The target is subunit E of the ATP synthase from Anaerococcus: MNNLDLILQSIKDKANKEENQILEAAKAEAKTILEDMNKKAKAEAEKITADAKKEAELILSNEKVSAKRQARDIIISGKNEVIDDVIKRLEYHLKKMDANSYKKYVLNTIKNSQIKRGEVLLEESFKDIFTYKEMENFTIIDESVDEGFIVRDGKVEYDNRFSSLIKYKIDDIKKQISDSLFK

The starting design is a 67-residue minibinder: DSSSLSPAEFRAVVIIVMALSPGASKEDKKELKKLVEEAKESGGDEEVVEKIFKLIVKVFIDNSSLQ

Predicted structure:
Amino acid sequence: MNNLDLILQSIKDKANKEENQILEAAKAEAKTILEDMNKKAKAEAEKITADAKKEAELILSNEKVSAKRQARDIIISGKNEVIDDVIKRLEYHLKKMDANSYKKYVLNTIKNSQIKRGEVLLEESFKDIFTYKEMENFTIIDESVDEGFIVRDGKVEYDNRFSSLIKYKIDDIKKQISDSLFK
Amino acid sequence: DSSSLSPAEFRAVVIIVMALSPGASKEDKKELKKLVEEAKESGGDEEVVEKIFKLIVKVFIDNSSLQ
Repeated sequence: MNNLDLILQSIKDKANKEENQILEAAKAEAKTILEDMNKKAKAEAEKITADAKKEAELILSNEKVSAKRQARDIIISGKNEVIDDVIKRLEYHLKKMDANSYKKYVLNTIKNSQIKRGEVLLEESFKDIFTYKEMENFTIIDESVDEGFIVRDGKVEYDNRFSSLIKYKIDDIKKQISDSLFK
Repeated sequence: DSSSLSPAEFRAVVIIVMALSPGASKEDKKELKKLVEEAKESGGDEEVVEKIFKLIVKVFIDNSSLQ
């Protein structure tokens, strides 16, 4: 083996070493790129899943709140329907008052008041059931009402029609019922 | 005409009577409570319900005043 052969082998060995270093560096870089891509893909998939779970939890929470509000609205509507039905039954019984009950109502109402005189508007069917002494100081006039009675004392009108009296009380009635529905 | 009252309607009747008749006599309040319990036990018997509303009308008449 001459000196030229030794020099050529040394050049070849150096070239092979540099080639192997380039290949190993390329392999290491490719491995790093793959590992980084896999890590990013995994993190993104976990984020998508976590965000979807968070959104699902928010939707369920909002639906719970909405359902509670709807249940409350149904309960309130049902309570108001019961109140209105009982009030309608009460008005029916008041309007079906017989002559004796109607007379008692008018006379007791006037007795319990401070009004001592005036014009009285009665239900048409009951204008003739009162004696002169019972309605002393009051004038039964031709104008009539469909229910209950009205007293006029000059410019002041006292409206004692059944629906008017209930309407005046309705807000107080609804408040007491609302306060008491828990038992 | 009137049908039987539901349990919720019985409760509302008691409340409405108490609201309309703060001056109702002790005897009338006692009779109302009795009739309401009788109606509950009978499942809203029409005769008992009619008595309840007649008592309500009586209390209304006895305690009414102008306006």

The site is largely helical. Binder helix 1 lies against target Val86 and the stretch from Lys169 to Leu181, while helix 3 covers Arg89 to Tyr105, along with Phe162 and Leu165. The binder's tail reaches target strands and loops around Tyr158. Below, residues numbered up to 67 are the binder's, and higher numbers are the target's.

Every structure and every shift in binding is a computed prediction, unchecked by experiment. Each round is compared with the baseline, the best design up to that point.

Q: What happens when L5E and F53H are made together?

A: The design ranks lower and is dropped. Leu5, in the N-terminal loop, rests against target Arg89, but glutamate makes no lasting contact despite its complementary charge. On helix 3, His53 hydrogen-bonds to His93 but gives up phenylalanine's packing against Arg89 and Leu90. Both substitutions trade away nonpolar contact, so either could be responsible.

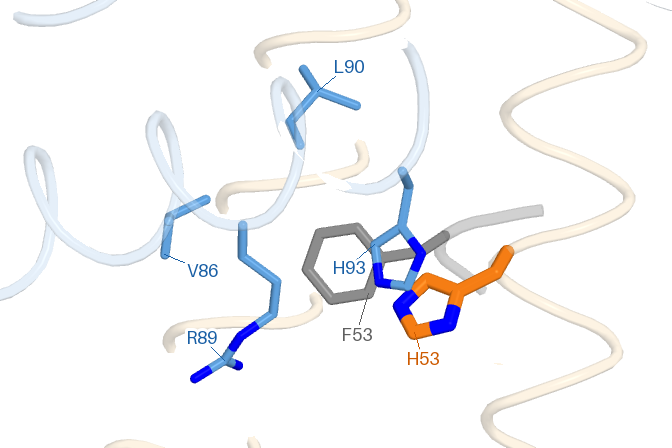
F53H beside target Val86, Arg89, Leu90 and His93, with the old side chain gray, the new one orange and the target's residues blue. In every panel, a dashed line is a polar contact in that particular model; the text follows the consensus of the predictions, so the two can differ.

Q: How does E9Q, on helix 1, fare?

A: Predicted affinity is about the same, and the baseline stays. Glu9 sits near the like charge of target Asp85. Glutamine hydrogen-bonds to it instead, keeps Val86 and adds Val82. Leu20 loses contact with Lys169, which may offset the improved chemistry.

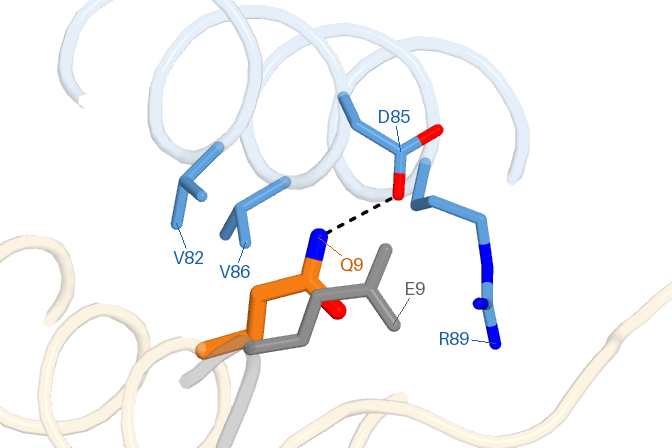
E9Q with target Val82, Asp85, Val86 and Arg89.

Q: What do V17T and A19T do as a pair?

A: They bring a large predicted gain and form the new baseline. On helix 1, Ala19 only grazes the target, whereas Thr19 packs against Asp172 and Ile173, and neighboring Leu20 now reaches Ile166. Threonine's methyl and hydroxyl plausibly suit this mix of greasy and charged surface. Position 17 has no stable target contact either way, but its contribution cannot be separated.

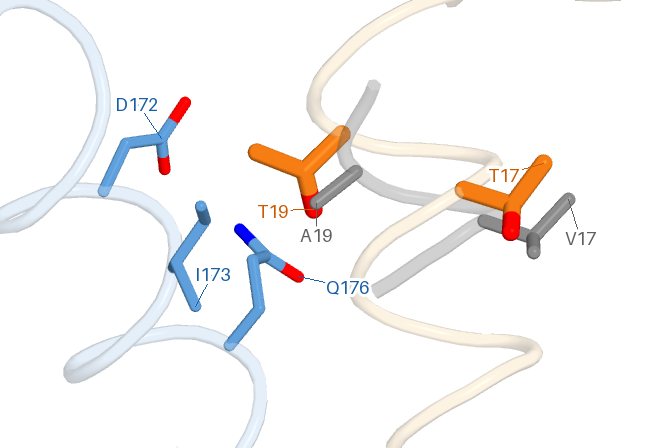
A19T and V17T, shown with target Asp172, Ile173 and Gln176.

Q: What follows from L5M with S64G?

A: Predicted affinity decreases, so neither is kept. Ser64, in the tail, packs against target Tyr105 and hydrogen-bonds to Thr109 and, through its backbone, Asn112. Glycine, lacking a side chain, keeps only glancing contacts and may loosen the tail. Met5 also leaves Arg89, which forms a salt bridge with binder Glu46.

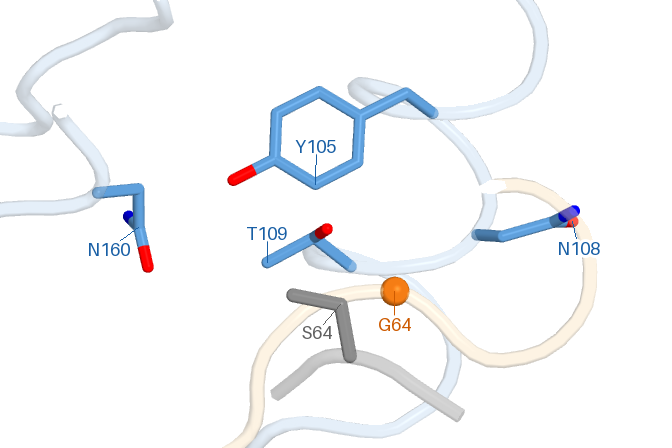
S64G near target Tyr105, Asn108, Thr109 and Asn160.

Q: And L5M with F53L?

A: This design is far inferior by the score and is discarded. Leu53 retains target Arg89 and His93 but misses Leu90, suggesting that it fills the space less well than an aromatic ring. Met5 again has no steady partner, and along helix 3, Val57 loses His93 and Ile61 loses Ser101.

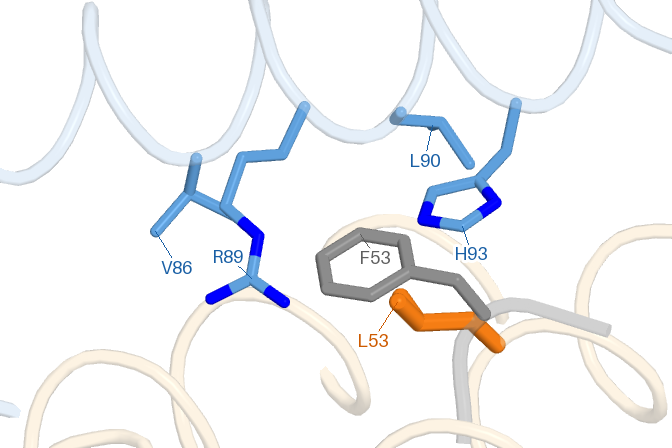
F53L facing target Val86, Arg89, Leu90 and His93.

Q: What does L5M do alone?

A: It ranks higher and is carried forward. Here methionine lies against target Arg89, as leucine does. Its flexible chain may fit arginine's aliphatic stem better, though the contacts show no clear cause. The result points to S64G and F53L as the likely liabilities in the two preceding rounds.

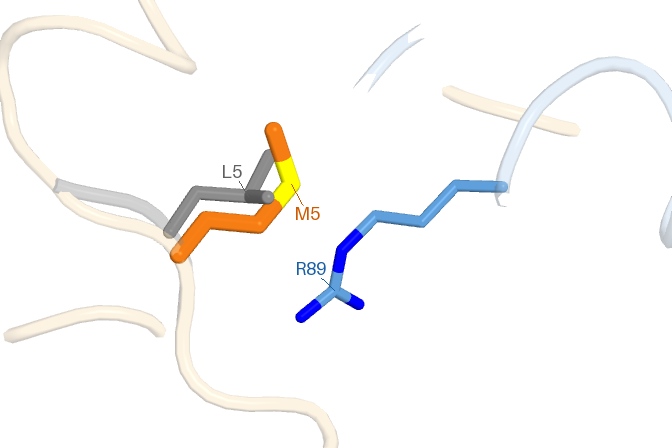
L5M next to target Arg89.

Q: What is the effect of S3G, in the N-terminal loop?

A: The ranking is essentially unchanged, and Ser3 stays. This position hydrogen-bonds to target Arg89 through its backbone, which glycine can do too.

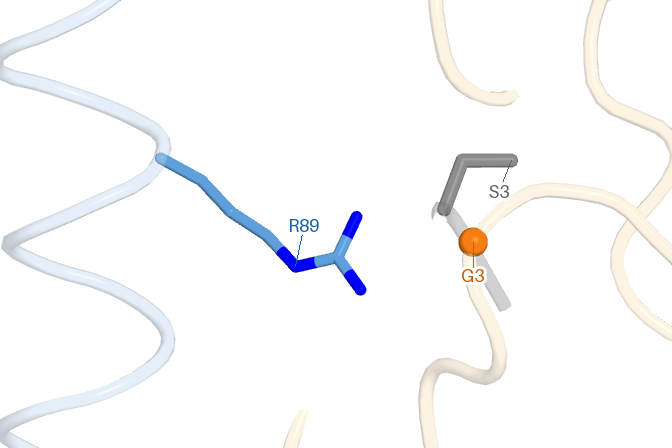
S3G alongside target Arg89.

Q: How do I15H and F60L compare with the baseline?

A: The pair is expected to make a much weaker binder and is dropped. Phe60, on helix 3, sits among target Leu94, Tyr105, Phe162 and Leu165. Leucine keeps the two leucines but loses both aromatic partners, probably underfilling this hydrophobic patch. On helix 1, His15 keeps Ile177 but loses Gln176, so it may share the cost.

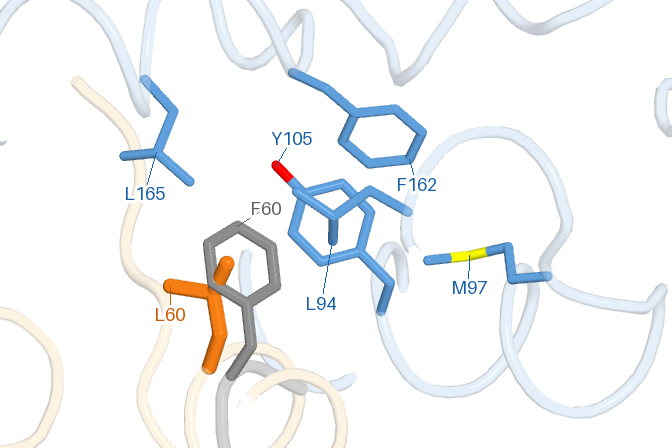
F60L among target Leu94, Met97, Tyr105, Phe162 and Leu165.

Q: What comes of S2D with D62L?

A: The result is a large predicted loss, and the baseline holds. Ser2, in the N-terminal loop, makes a backbone hydrogen bond to target Arg89 that disappears with aspartate. Position 62, on helix 3, only brushes Asn108 and Asn112 before and after, but Ser64 loses its bond to Thr109. Both ends of the binder may be unsettled, although the contacts hardly explain so steep a drop.

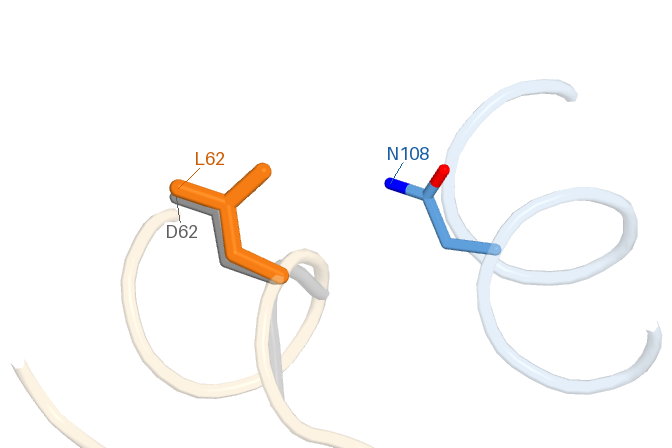
D62L near target Asn108.

Q: Where does I15R with F60W land?

A: It ranks lower and is set aside. Trp60 keeps phenylalanine's target partners and adds Ile166, while Arg15 exchanges Gln176 for Ser180. The larger ring may crowd the patch, or a charged side chain may sit poorly against Ile177; this round cannot tell which.

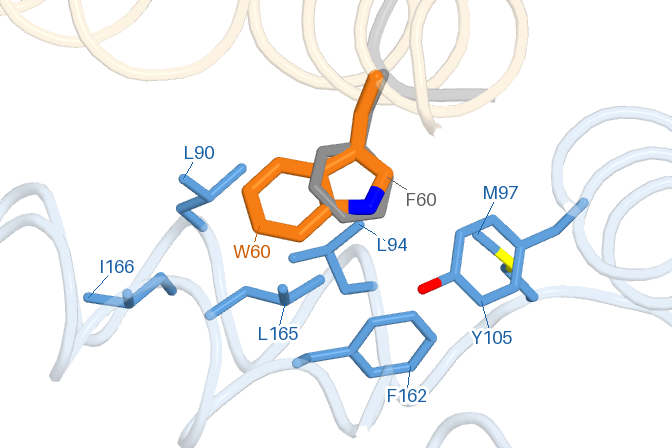
F60W with target Leu90, Leu94, Met97, Tyr105, Phe162, Leu165 and Ile166.

Q: What happens when I15H is combined with F53L?

A: Predicted affinity decreases sharply, and both are rejected. His15 leaves target Gln176 and Ile177 for Ser180, and Leu53 again misses Leu90. Binder Glu46 and Glu50 form salt bridges with Arg89, but these apparently do not make up for the lost packing.

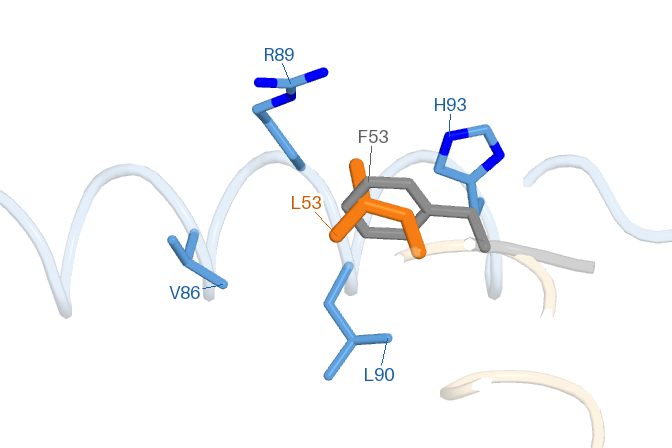
F53L against target Val86, Arg89, Leu90 and His93.

Q: How do A8L and I15V, both on helix 1, perform?

A: The design is level with the baseline, which stays. Ala8 only skims target Val82, whereas leucine packs against Lys79, Val82 and Leu181. Val15 keeps Gln176 and Ile177 and adds Ile173. Meanwhile Met5, Val13 and Ile16 each lose a contact, so the packing seems redistributed rather than improved.

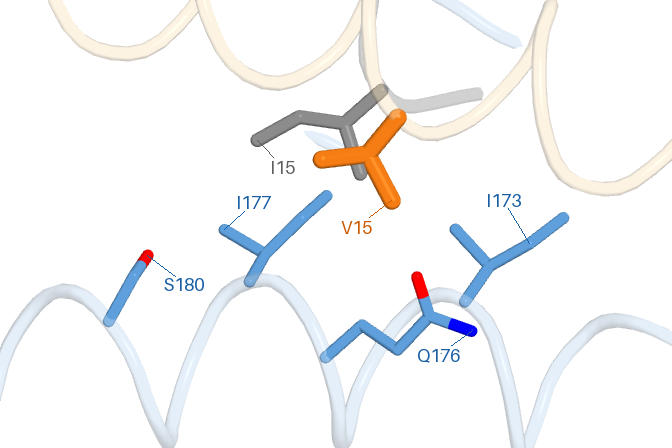
I15V with target Ile173, Gln176, Ile177 and Ser180.

Q: What does G23N do?

A: There is no appreciable predicted change, and Gly23 stays. Neither residue at this loop position holds a contact with the target, which probably explains the indifference.

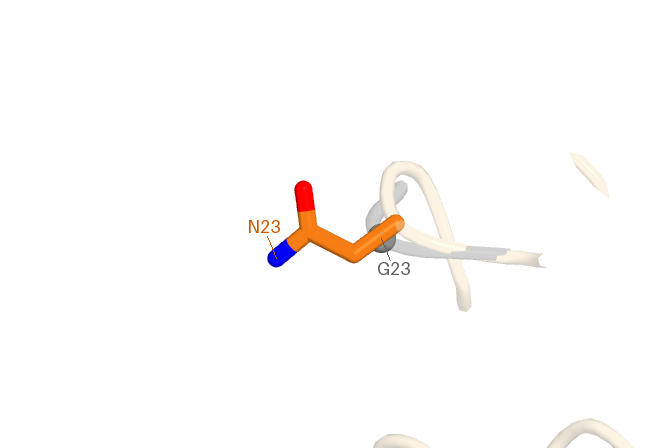
G23N, with no target residue close enough to be drawn.

Q: What about I16L with L20A, on helix 1?

A: The pair ranks far lower and is discarded. Ile16 packs against target Val86, Ile173 and Ile177, but leucine, just as large and differently branched, only skims the first two. Ala20 loses all of leucine's contacts with Ile166, Lys169 and Ile173. Shape may matter at 16 and reach at 20, though their shares are unknown.

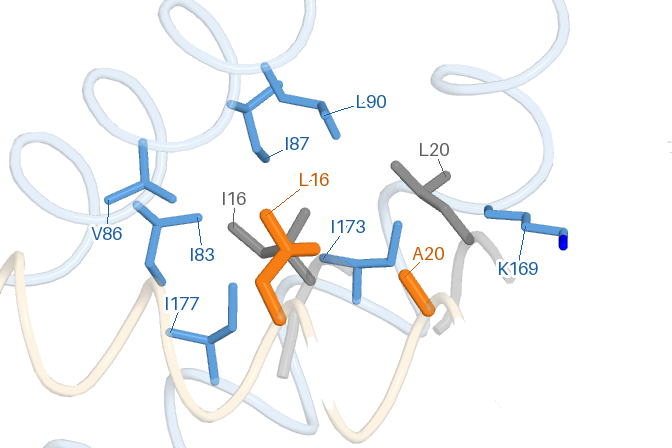
I16L and L20A with target Ile83, Val86, Ile87, Leu90, Lys169, Ile173 and Ile177.

Q: How does I15V fare by itself?

A: Predicted affinity holds steady, and Ile15 is retained. Valine preserves the packing against target Gln176 and Ile177. A smaller branched, nonpolar side chain seems sufficient, whereas each design with histidine or arginine here loses Gln176 and ranks lower, always alongside a second substitution.

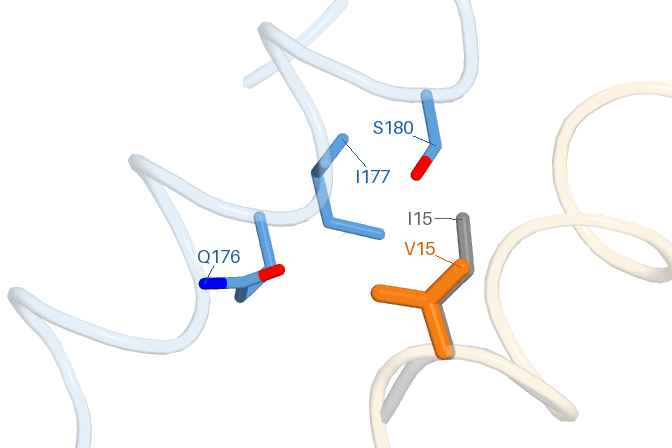
I15V beside target Gln176, Ile177 and Ser180.

Q: What results from A12I with V13L, on helix 1?

A: The design is superior by the score and becomes the baseline. Ala12 hardly reaches the target, but isoleucine packs against Val86, Ile177 and Leu181, apparently filling a hydrophobic gap. Leu13 keeps valine's contact with Val86. Arg11 gains a hydrogen bond to Ser180, while Ile16 loses Ile177 and Leu20 loses Ile173. Ile12 is the more visible change, but neither substitution is tested alone.

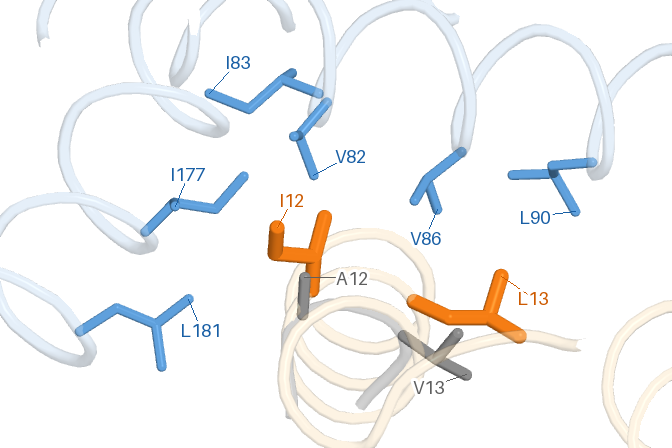
A12I and V13L with target Val82, Ile83, Val86, Leu90, Ile177 and Leu181.

Q: What is the outcome of A8E?

A: It ranks about the same, so Ala8 stays. Glutamate replaces a faint touch on target Leu181 with a salt bridge to Lys79, while Arg11 and Ile12 both lose Leu181. An ion pair at the rim may be worth little in water, or the lost packing may cancel it.

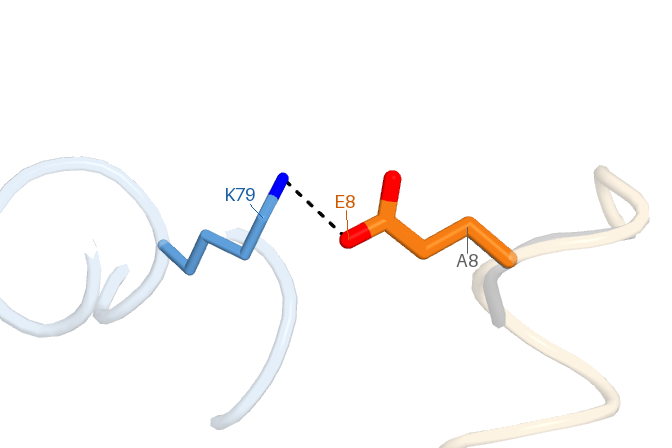
A8E near target Lys79.

Q: How does I61V, on helix 3, compare?

A: Predicted binding is comparable, and the baseline is kept. The shorter valine still packs against target Met97, Lys104 and Tyr105. It loses Ser101 but gains a backbone hydrogen bond to Asn108, seemingly an even exchange.

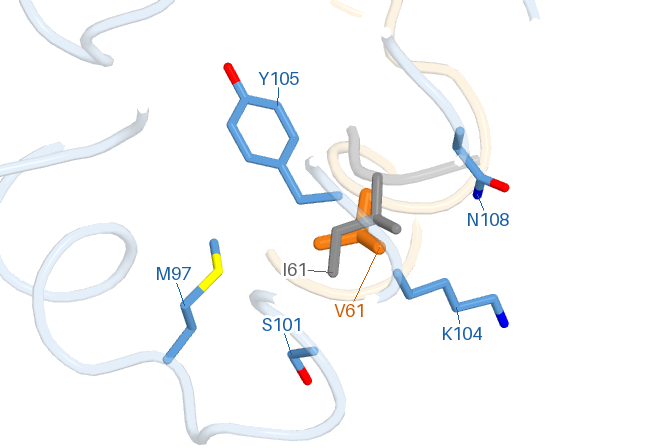
I61V with target Met97, Ser101, Lys104, Tyr105 and Asn108.

The best design carries L5M, A12I, V13L, V17T and A19T. It ranks far higher than the start, and its interface is modelled with confidence.

Its sequence is: DSSSMSPAEFRILVIITMTLSPGASKEDKKELKKLVEEAKESGGDEEVVEKIFKLIVKVFIDNSSLQ

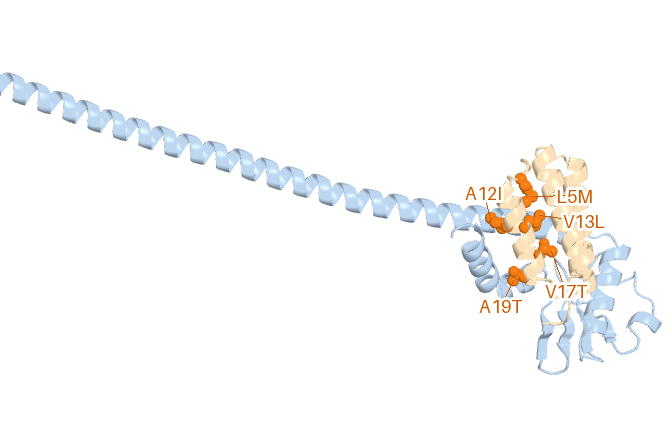
The whole final complex, with the target pale blue, the binder pale orange and side chains that differ from the start as orange spheres.

For this target, the predictions favor well-fitted nonpolar side chains along both contacting helices. On helix 1, that means Ile12, Leu13 and Ile16 over target Val86 and its hydrophobic neighbors, isoleucine or valine at 15, Thr19 against Asp172 and Ile173, and a side chain as long as leucine at 20. On helix 3, they favor phenylalanine at 53 beside Arg89 and His93, phenylalanine at 60 against Tyr105 and Phe162, and isoleucine or valine at 61. At the ends, they favor Met5 on Arg89 and the hydrogen bonds of Ser64. Leu66 packs extensively in the final model but is never varied.

Positions 3, 8, 9 and 23 tolerate the substitutions tried, and added salt bridges bring no evident predicted gain. The changes to avoid, all inferred from paired substitutions, are replacing either phenylalanine, putting polar side chains at 5 or 15, reshaping 16 while shortening 20, removing the Ser64 side chain, and combining S2D with D62L.